Designing an antibody Fv against the GGDEF domain of GdpP

The target, the GGDEF domain of the cyclic-di-AMP phosphodiesterase GdpP from Geobacillus thermodenitrificans: ERLVLAIIFLDNYDEITQGMDDQAKSQMNSLVTSVLNRWANDYGIFLKRTSSDRFIAVLNEHILTQLEKSKFSILDEVREQTAKHQAQITLSIGIGAGVSSLPELGTLAQSSLDLALGRGGDQVAIKQG

The starting Fv: VH: QVQLQESGPGLVKPSETLSLTCTVSGFSISRANWHWVRQAPGKGLEWLGVILKNRKTIYNTPFTSRLTISVDTSKNQFSLKLSSVTAADTAVYYCARQDSSALDHWGQGTLVTVSS VL: EIVLTQSPDFQSVTPKEKVTITCRASQSVSDYLHWYQQKPDQSPKLLIKHATTLESGIPSRFSGSGSGTDFTLTINSLEAEDAATYYCQQFYDLPVTFGQGTKLEIK

Computed backbone of the complex, before any changes:
Amino acid sequence: ERLVLAIIFLDNYDEITQGMDDQAKSQMNSLVTSVLNRWANDYGIFLKRTSSDRFIAVLNEHILTQLEKSKFSILDEVREQTAKHQAQITLSIGIGAGVSSLPELGTLAQSSLDLALGRGGDQVAIKQG
Amino acid sequence: QVQLQESGPGLVKPSETLSLTCTVSGFSISRANWHWVRQAPGKGLEWLGVILKNRKTIYNTPFTSRLTISVDTSKNQFSLKLSSVTAADTAVYYCARQDSSALDHWGQGTLVTVSS
Amino acid sequence: EIVLTQSPDFQSVTPKEKVTITCRASQSVSDYLHWYQQKPDQSPKLLIKHATTLESGIPSRFSGSGSGTDFTLTINSLEAEDAATYYCQQFYDLPVTFGQGTKLEIK
Repeated sequence: ERLVLAIIFLDNYDEITQGMDDQAKSQMNSLVTSVLNRWANDYGIFLKRTSSDRFIAVLNEHILTQLEKSKFSILDEVREQTAKHQAQITLSIGIGAGVSSLPELGTLAQSSLDLALGRGGDQVAIKQG
Repeated sequence: QVQLQESGPGLVKPSETLSLTCTVSGFSISRANWHWVRQAPGKGLEWLGVILKNRKTIYNTPFTSRLTISVDTSKNQFSLKLSSVTAADTAVYYCARQDSSALDHWGQGTLVTVSS
Repeated sequence: EIVLTQSPDFQSVTPKEKVTITCRASQSVSDYLHWYQQKPDQSPKLLIKHATTLESGIPSRFSGSGSGTDFTLTINSLEAEDAATYYCQQFYDLPVTFGQGTKLEIK
């Protein structure tokens, strides 16, 4: 199946971590990464954190269908898990699909993320080539 | 009490660069998306572009080669530069804050006239 | 890009009457359609977000309806202070676009 690229953004990471000391930030980073890694592992998604507020995910169209059926419950899971630590973080996800070119997938994923963030965040947007 | 205030020269010569700053008070600029919108005299609203929380900029198609939007978090300001202006760029320029997908707070607007 | 077409362009209205303004999108915008009021020499003011949600501090005589491509702003008992130009705006997709405006004047 063709690859699907997702960019995952932590909507309010800077706001939430403002005023945290280094230990608190490290604990929050570990929590978010742990939740996302477990999710990625459960679905067979390649996940890499690329900056403090950003991850890249690589999956295929079959996995994308599974995520759609679950209504992207990872957004709720991250929100719930981080809320337990007094720091409710929300995700926005931009997804590019439907083309074989990796640069085109990147463009679609970034365009989708721009749309999710532009619409107010805490949501997923998908663009098919 | 979020307040936005546009500032900059009211007169710009053709072919030069129009430069405006929006000063935000009562809200941290890092926590929202910020827009520039303009209105030529007697005309409707025209969206120019947005700078997102992640600092990505997105410009309306006619302006992609001439428009730059940037943010200065230390001053709680964002700005607009529009190069190579003509009389068609004469307008009232507004800055605005985004809430959800709507623009819930607007500056008072500043008239910029392009004239030799 | 998504074109928003408002009707009418201009309307002269009598106080206390019901006024409707329509906005038609060239493709579905779901409920990502918002309404603004702009009085002469003032900046736009958000009235209704997401087609139907009244913004805080806006009088209840204003209401919005619709989804997809056809949207309506209603003023249920026009006040003299409602004389203004009204704009719809979508952010379902980029670029952000506005309707051409509907000017209301008092008879």

Binder residues carry H: for the heavy chain or L: for the light, and target residues have no prefix. Numbering is sequential along each chain.

The site centres on a helical stretch containing Asp114, Leu115, Leu117, Gly118 and Arg119, which offers opposite charges, nonpolar surface and accessible backbone. Initially, H:Lys56 pairs with Asp114, L:Asp93 pairs with Lys127, and L:Tyr32 and L:Tyr92 rest against Arg119. The heavy chain also reaches Phe9 and Glu15.

All structures and binding outcomes here are computational estimates, and none has been measured. Each step mutates the incumbent, the best design so far, and is judged against it.

1. Model output for glutamate in place of L:Tyr32 and isoleucine in place of L:Tyr92: essentially unaltered binding. Glutamate forms a salt bridge with Arg119, but both rings and position 92's backbone hydrogen bond are gone, as is the H:Lys56 bridge to Asp114. Gains and losses appear to cancel, and the incumbent stays.

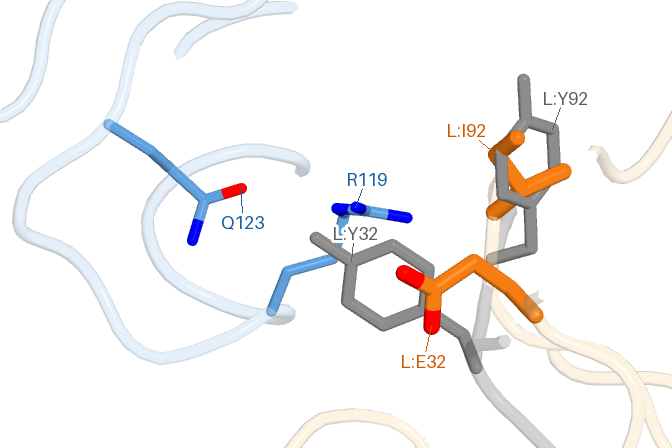
Glutamate at L:32 and isoleucine at L:92 near Arg119 and Gln123, with old side chains gray, new ones orange and target residues blue. In every panel, a dashed line is a polar contact in that particular model; the text counts only contacts that most of the models share.

2. With leucine in place of H:Asn33 and tryptophan in place of H:Asn54, predicted affinity is maintained. The indole spreads over Phe9, Arg54, Leu113 and Leu117, while leucine trades a hydrogen bond to the Leu117 backbone for contact with Gly118. Packing lost at Glu15 and Arg119 may offset the broader nonpolar contact. Neither mutation is kept.

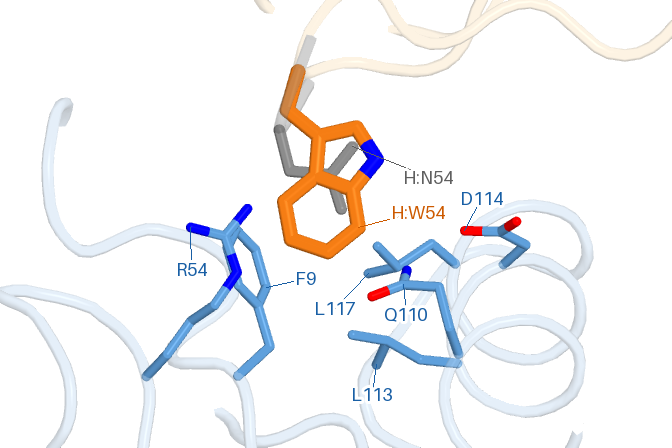
Tryptophan at H:54 with Phe9, Arg54, Leu113 and Leu117.

3. With phenylalanine in place of L:Leu94, the modelled interaction benefits. This CDR-L3 leucine only grazes Asp114 and Leu115, whereas the ring settles against Leu115. A larger hydrophobic side chain probably closes a gap. This variant becomes the incumbent.

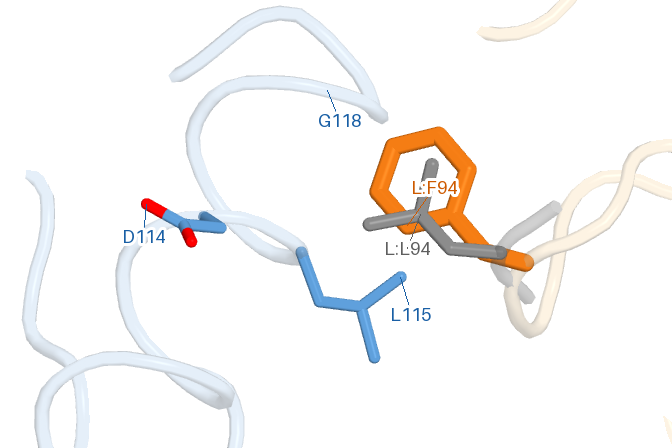
Phenylalanine at L:94 with Asp114, Leu115 and Gly118.

4. For tyrosine in place of L:Phe94, the model reports impaired binding. The ring still meets Leu115 and gains a hydrogen bond to the Asp114 backbone, but neighbouring L:Asp93 loses its bridge to Lys127. Stripping water from the hydroxyl may cost more than the bond repays. Phenylalanine stays.

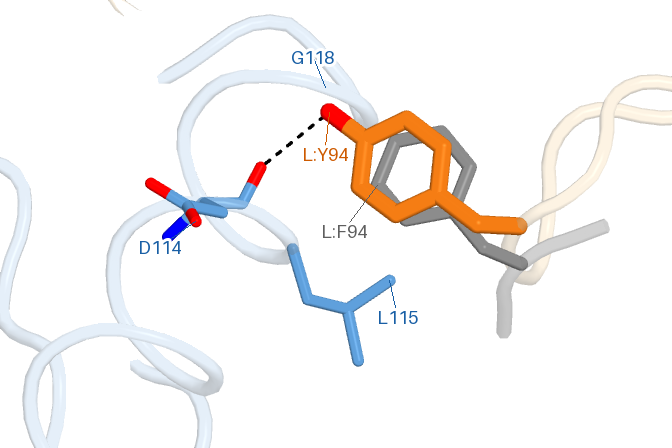
Tyrosine at L:94 with Asp114, Leu115 and Gly118.

5. With methionine in place of L:Tyr92, computed affinity holds about level. Packing against Arg119 disappears, but the hydrogen bond from the binder's backbone survives, and L:Phe91 picks up Leu115. The ring seems dispensable in this setting, though the incumbent is unchanged.

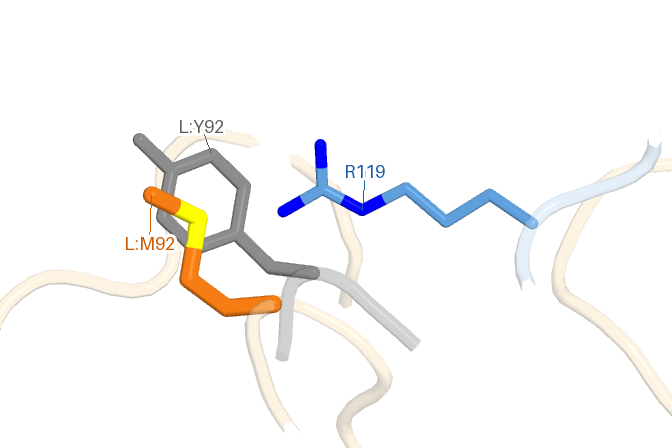
Methionine at L:92 beside Arg119.

6. With lysine in place of H:Arg31, the predicted interaction benefits slightly. In the incumbent, this CDR-H1 arginine forms a salt bridge with Glu15, which lysine hardly reaches. The contacts do not explain the small gain, but lysine is carried forward.

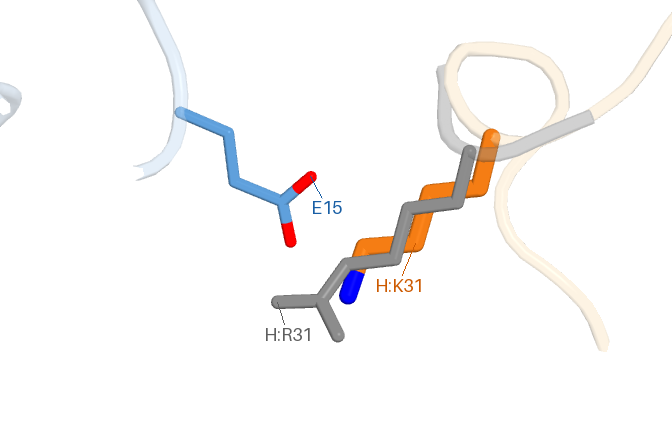
Lysine at H:31 near Glu15.

7. Model output for tyrosine in place of H:Leu52: severely impaired binding. The CDR-H2 leucine lies against Leu117 and Gly118. Tyrosine keeps both contacts and bonds to the Asp114 backbone, while H:Asn33 loses its bond to Gly118. The bulkier, more polar ring may fit poorly so close to the helix. Leucine stays.

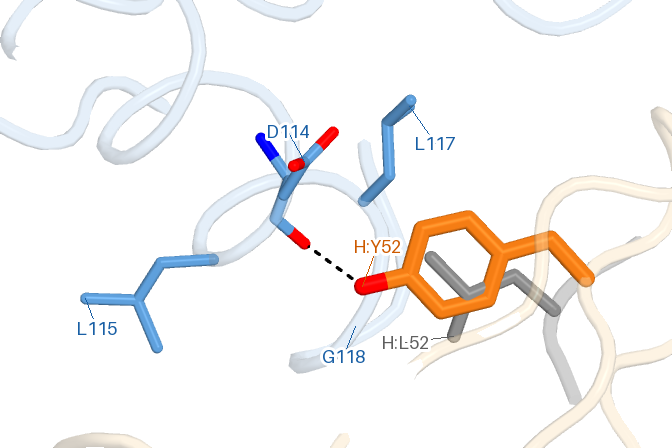
Tyrosine at H:52 with Asp114, Leu115, Leu117 and Gly118.

8. With threonine in place of H:Asn33 and phenylalanine in place of L:Tyr92, predicted affinity increases. Threonine gives up asparagine's bonds to the Leu117 and Gly118 backbone and finds no stable partner. Phenylalanine keeps the backbone bond to Arg119 and restores packing there, and H:Lys53 gains a bond to the Asp11 backbone. Both mutations enter the incumbent, and this step cannot divide the credit.

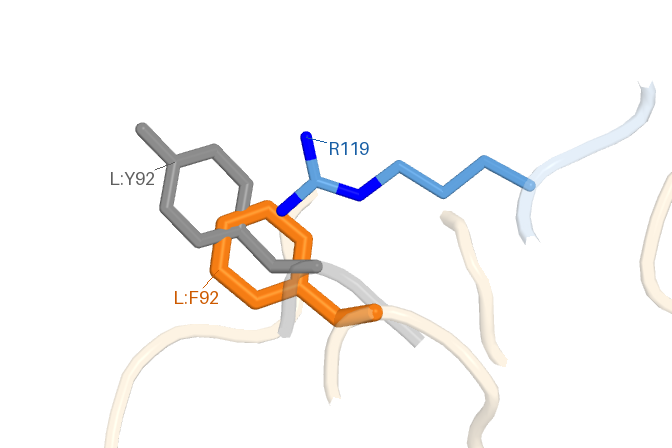
Phenylalanine at L:92 beside Arg119.

9. With histidine in place of L:Phe92, the modelled interaction suffers greatly. The backbone bond persists, but the smaller, more polar ring no longer rests on Arg119. L:Phe94 also leaves Leu115, and L:Tyr32 loses a hydrogen bond to Gln123, suggesting a wider loosening of the light chain's hold. The mutation is dropped.

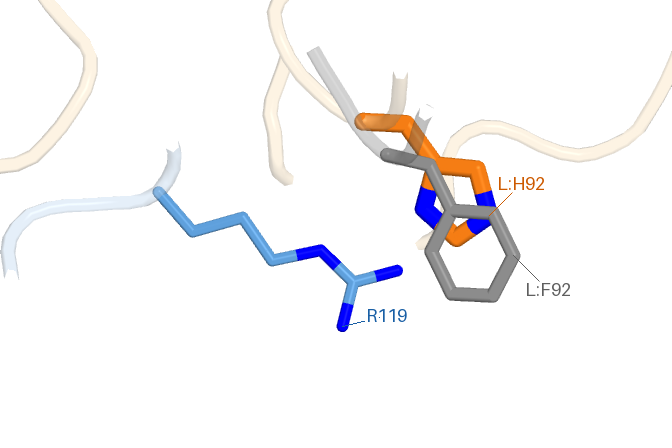
Histidine at L:92 beside Arg119.

10. For proline in place of H:Ser28 and aspartate in place of H:Ser100, the model reports much weaker binding. Position 28 has no lasting target contact before or after, and aspartate in CDR-H3 merely brushes Arg119 without forming a salt bridge. L:Phe94 again loses Leu115, so the harm may be indirect. Neither mutation is kept.

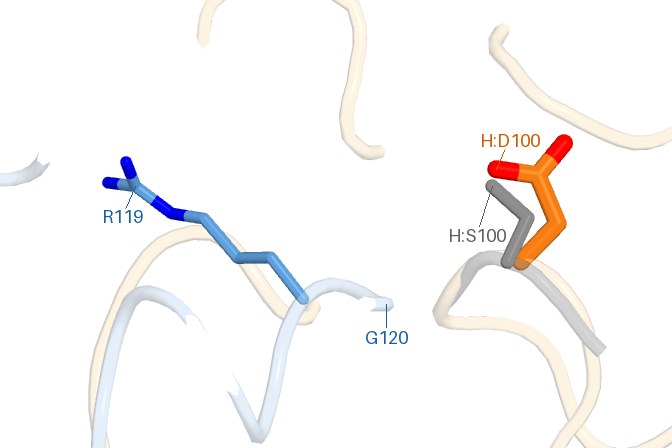
Aspartate at H:100 near Arg119 and Gly120.

11. With histidine in place of H:Lys53 and glutamine in place of H:Ser100, expected affinity decreases sharply. Histidine retains the bond to Asp11 and adds contact with Phe9, while glutamine remains as peripheral as serine. Losses elsewhere may matter more: H:Lys56's bridge to Asp114, L:Tyr32's bond to Gln123 and L:Phe94's contact with Leu115. The incumbent stands.

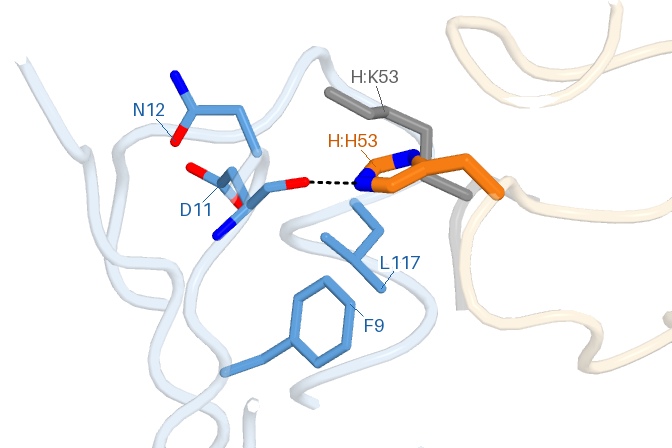
Histidine at H:53 with Phe9, Asp11, Asn12 and Leu117.

12. With tyrosine in place of L:Phe92 and leucine in place of L:Phe94, the computed interaction suffers badly. Both are starting residues. Tyrosine preserves the Arg119 contacts, but leucine touches only Leu115, where phenylalanine now covers Asp114 too. Reduced coverage of the helix is a plausible cause, and both phenylalanines stay.

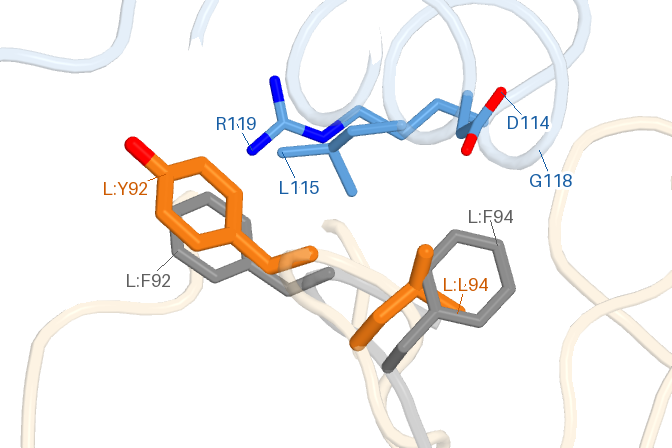
Tyrosine at L:92 and leucine at L:94 with Asp114, Leu115, Gly118 and Arg119.

13. Model output for tyrosine alone in place of L:Phe92: binding about unaltered, so the incumbent remains. Either ring makes the same contacts with Arg119. This points to leucine at L:94 as the liability in step 12, and suggests that the gain in step 8 owes more to H:Thr33.

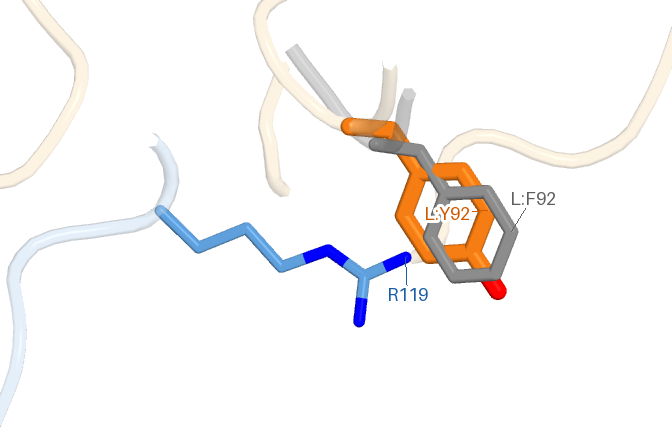
Tyrosine at L:92 beside Arg119.

14. With glutamate in place of H:Gln98 and tyrosine in place of L:Phe92, predicted affinity decreases. The CDR-H3 glutamine bonds to the Gly118 backbone, whereas glutamate lies against Arg119 with no salt bridge. Tyrosine keeps only its backbone bond. Since tyrosine alone is neutral, glutamate is the likely cause, perhaps through its unpaired charge. The pair is discarded.

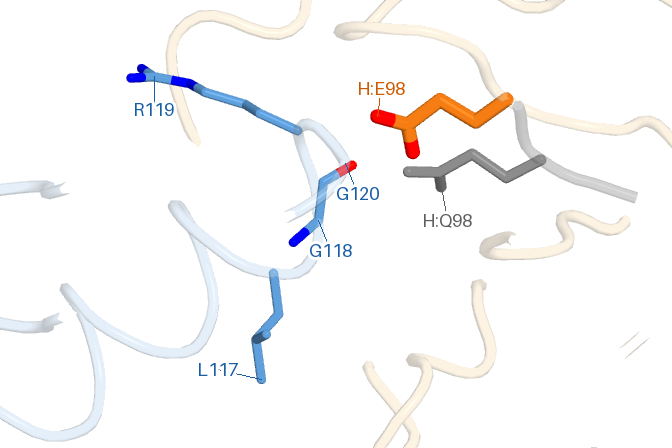
Glutamate at H:98 with Leu117, Gly118, Arg119 and Gly120.

15. With threonine in place of H:Gln98 and histidine in place of L:Phe92, the modelled interaction benefits. Threonine also exchanges the Gly118 bond for packing against Arg119, but is small and uncharged. Histidine keeps just its backbone bond. New hydrogen bonds join H:Ser100 to the Arg119 backbone and H:Ser30 to Glu15, and H:Lys53 switches from Asp11 to Gly120. Given step 9, threonine apparently permits an arrangement that accommodates histidine. Both are carried forward.

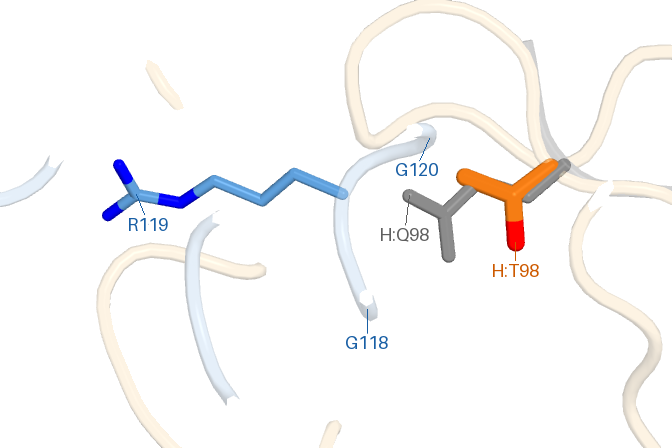
Threonine at H:98 with Gly118, Arg119 and Gly120, the old binder superimposed on the new pose.

16. For leucine in place of H:Lys56 and phenylalanine in place of L:His92, the model reports impaired binding. Leucine cannot replace lysine's salt bridge and scarcely reaches Asp114, while position 92 keeps the same backbone bond. The lost charge pair is the likelier cause, although the mutations are not tested separately. The incumbent stays.

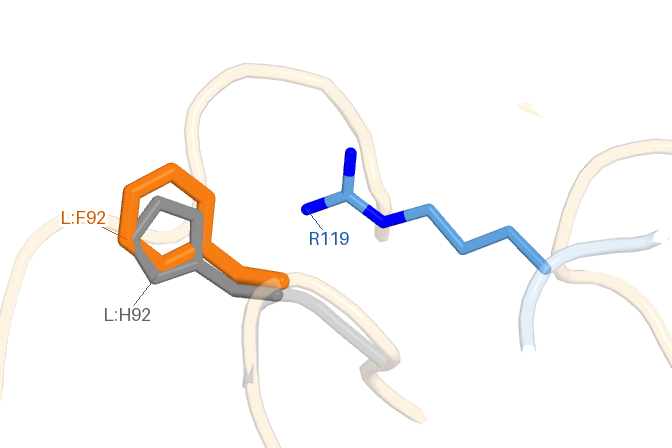
Phenylalanine replacing histidine at L:92, beside Arg119.

The best design overall comes from step 15 and carries H:Lys31, H:Thr33, H:Thr98, L:His92 and L:Phe94. It is predicted to bind far better than the starting Fv, with a confidently modelled interface.

Its sequence: VH: QVQLQESGPGLVKPSETLSLTCTVSGFSISKATWHWVRQAPGKGLEWLGVILKNRKTIYNTPFTSRLTISVDTSKNQFSLKLSSVTAADTAVYYCARTDSSALDHWGQGTLVTVSS VL: EIVLTQSPDFQSVTPKEKVTITCRASQSVSDYLHWYQQKPDQSPKLLIKHATTLESGIPSRFSGSGSGTDFTLTINSLEAEDAATYYCQQFHDFPVTFGQGTKLEIK

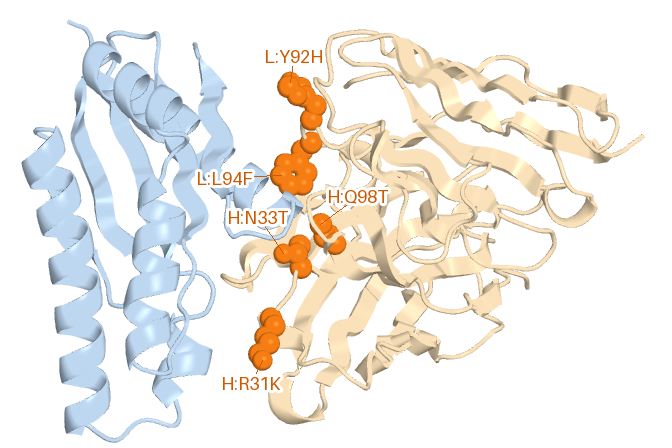
The final complex, with the target pale blue, the binder pale orange and side chains that differ from the start as orange spheres.

What does this target want? The predictions favor nonpolar cover for its helix, with phenylalanine at L:94 over Asp114 and Leu115, and leucine at H:52 against Leu117. Three of the steepest declines coincide with L:Phe94 leaving Leu115. Beside this patch, they appear to favor lysine at H:56 to pair with Asp114.

Around Arg119, the favored design uses aromatic packing from L:Tyr32 and L:Phe91, plus backbone hydrogen bonds from both CDR3 loops. Small, neutral threonines suit H:33, by Leu117 and Gly118, and H:98, against Arg119, although each arrives with a partner mutation. L:92 contributes through its backbone, and its preferred side chain depends on the rest of the design. H:Lys31 and L:Asp93 supply charges complementary to Glu15 and Lys127.

The predictions disfavor tyrosine at H:52 or L:94, despite the added hydrogen bonds, and a return to leucine at L:94. They also give no support to acidic residues at H:98 or H:100, where proximity to Arg119 yields no salt bridge.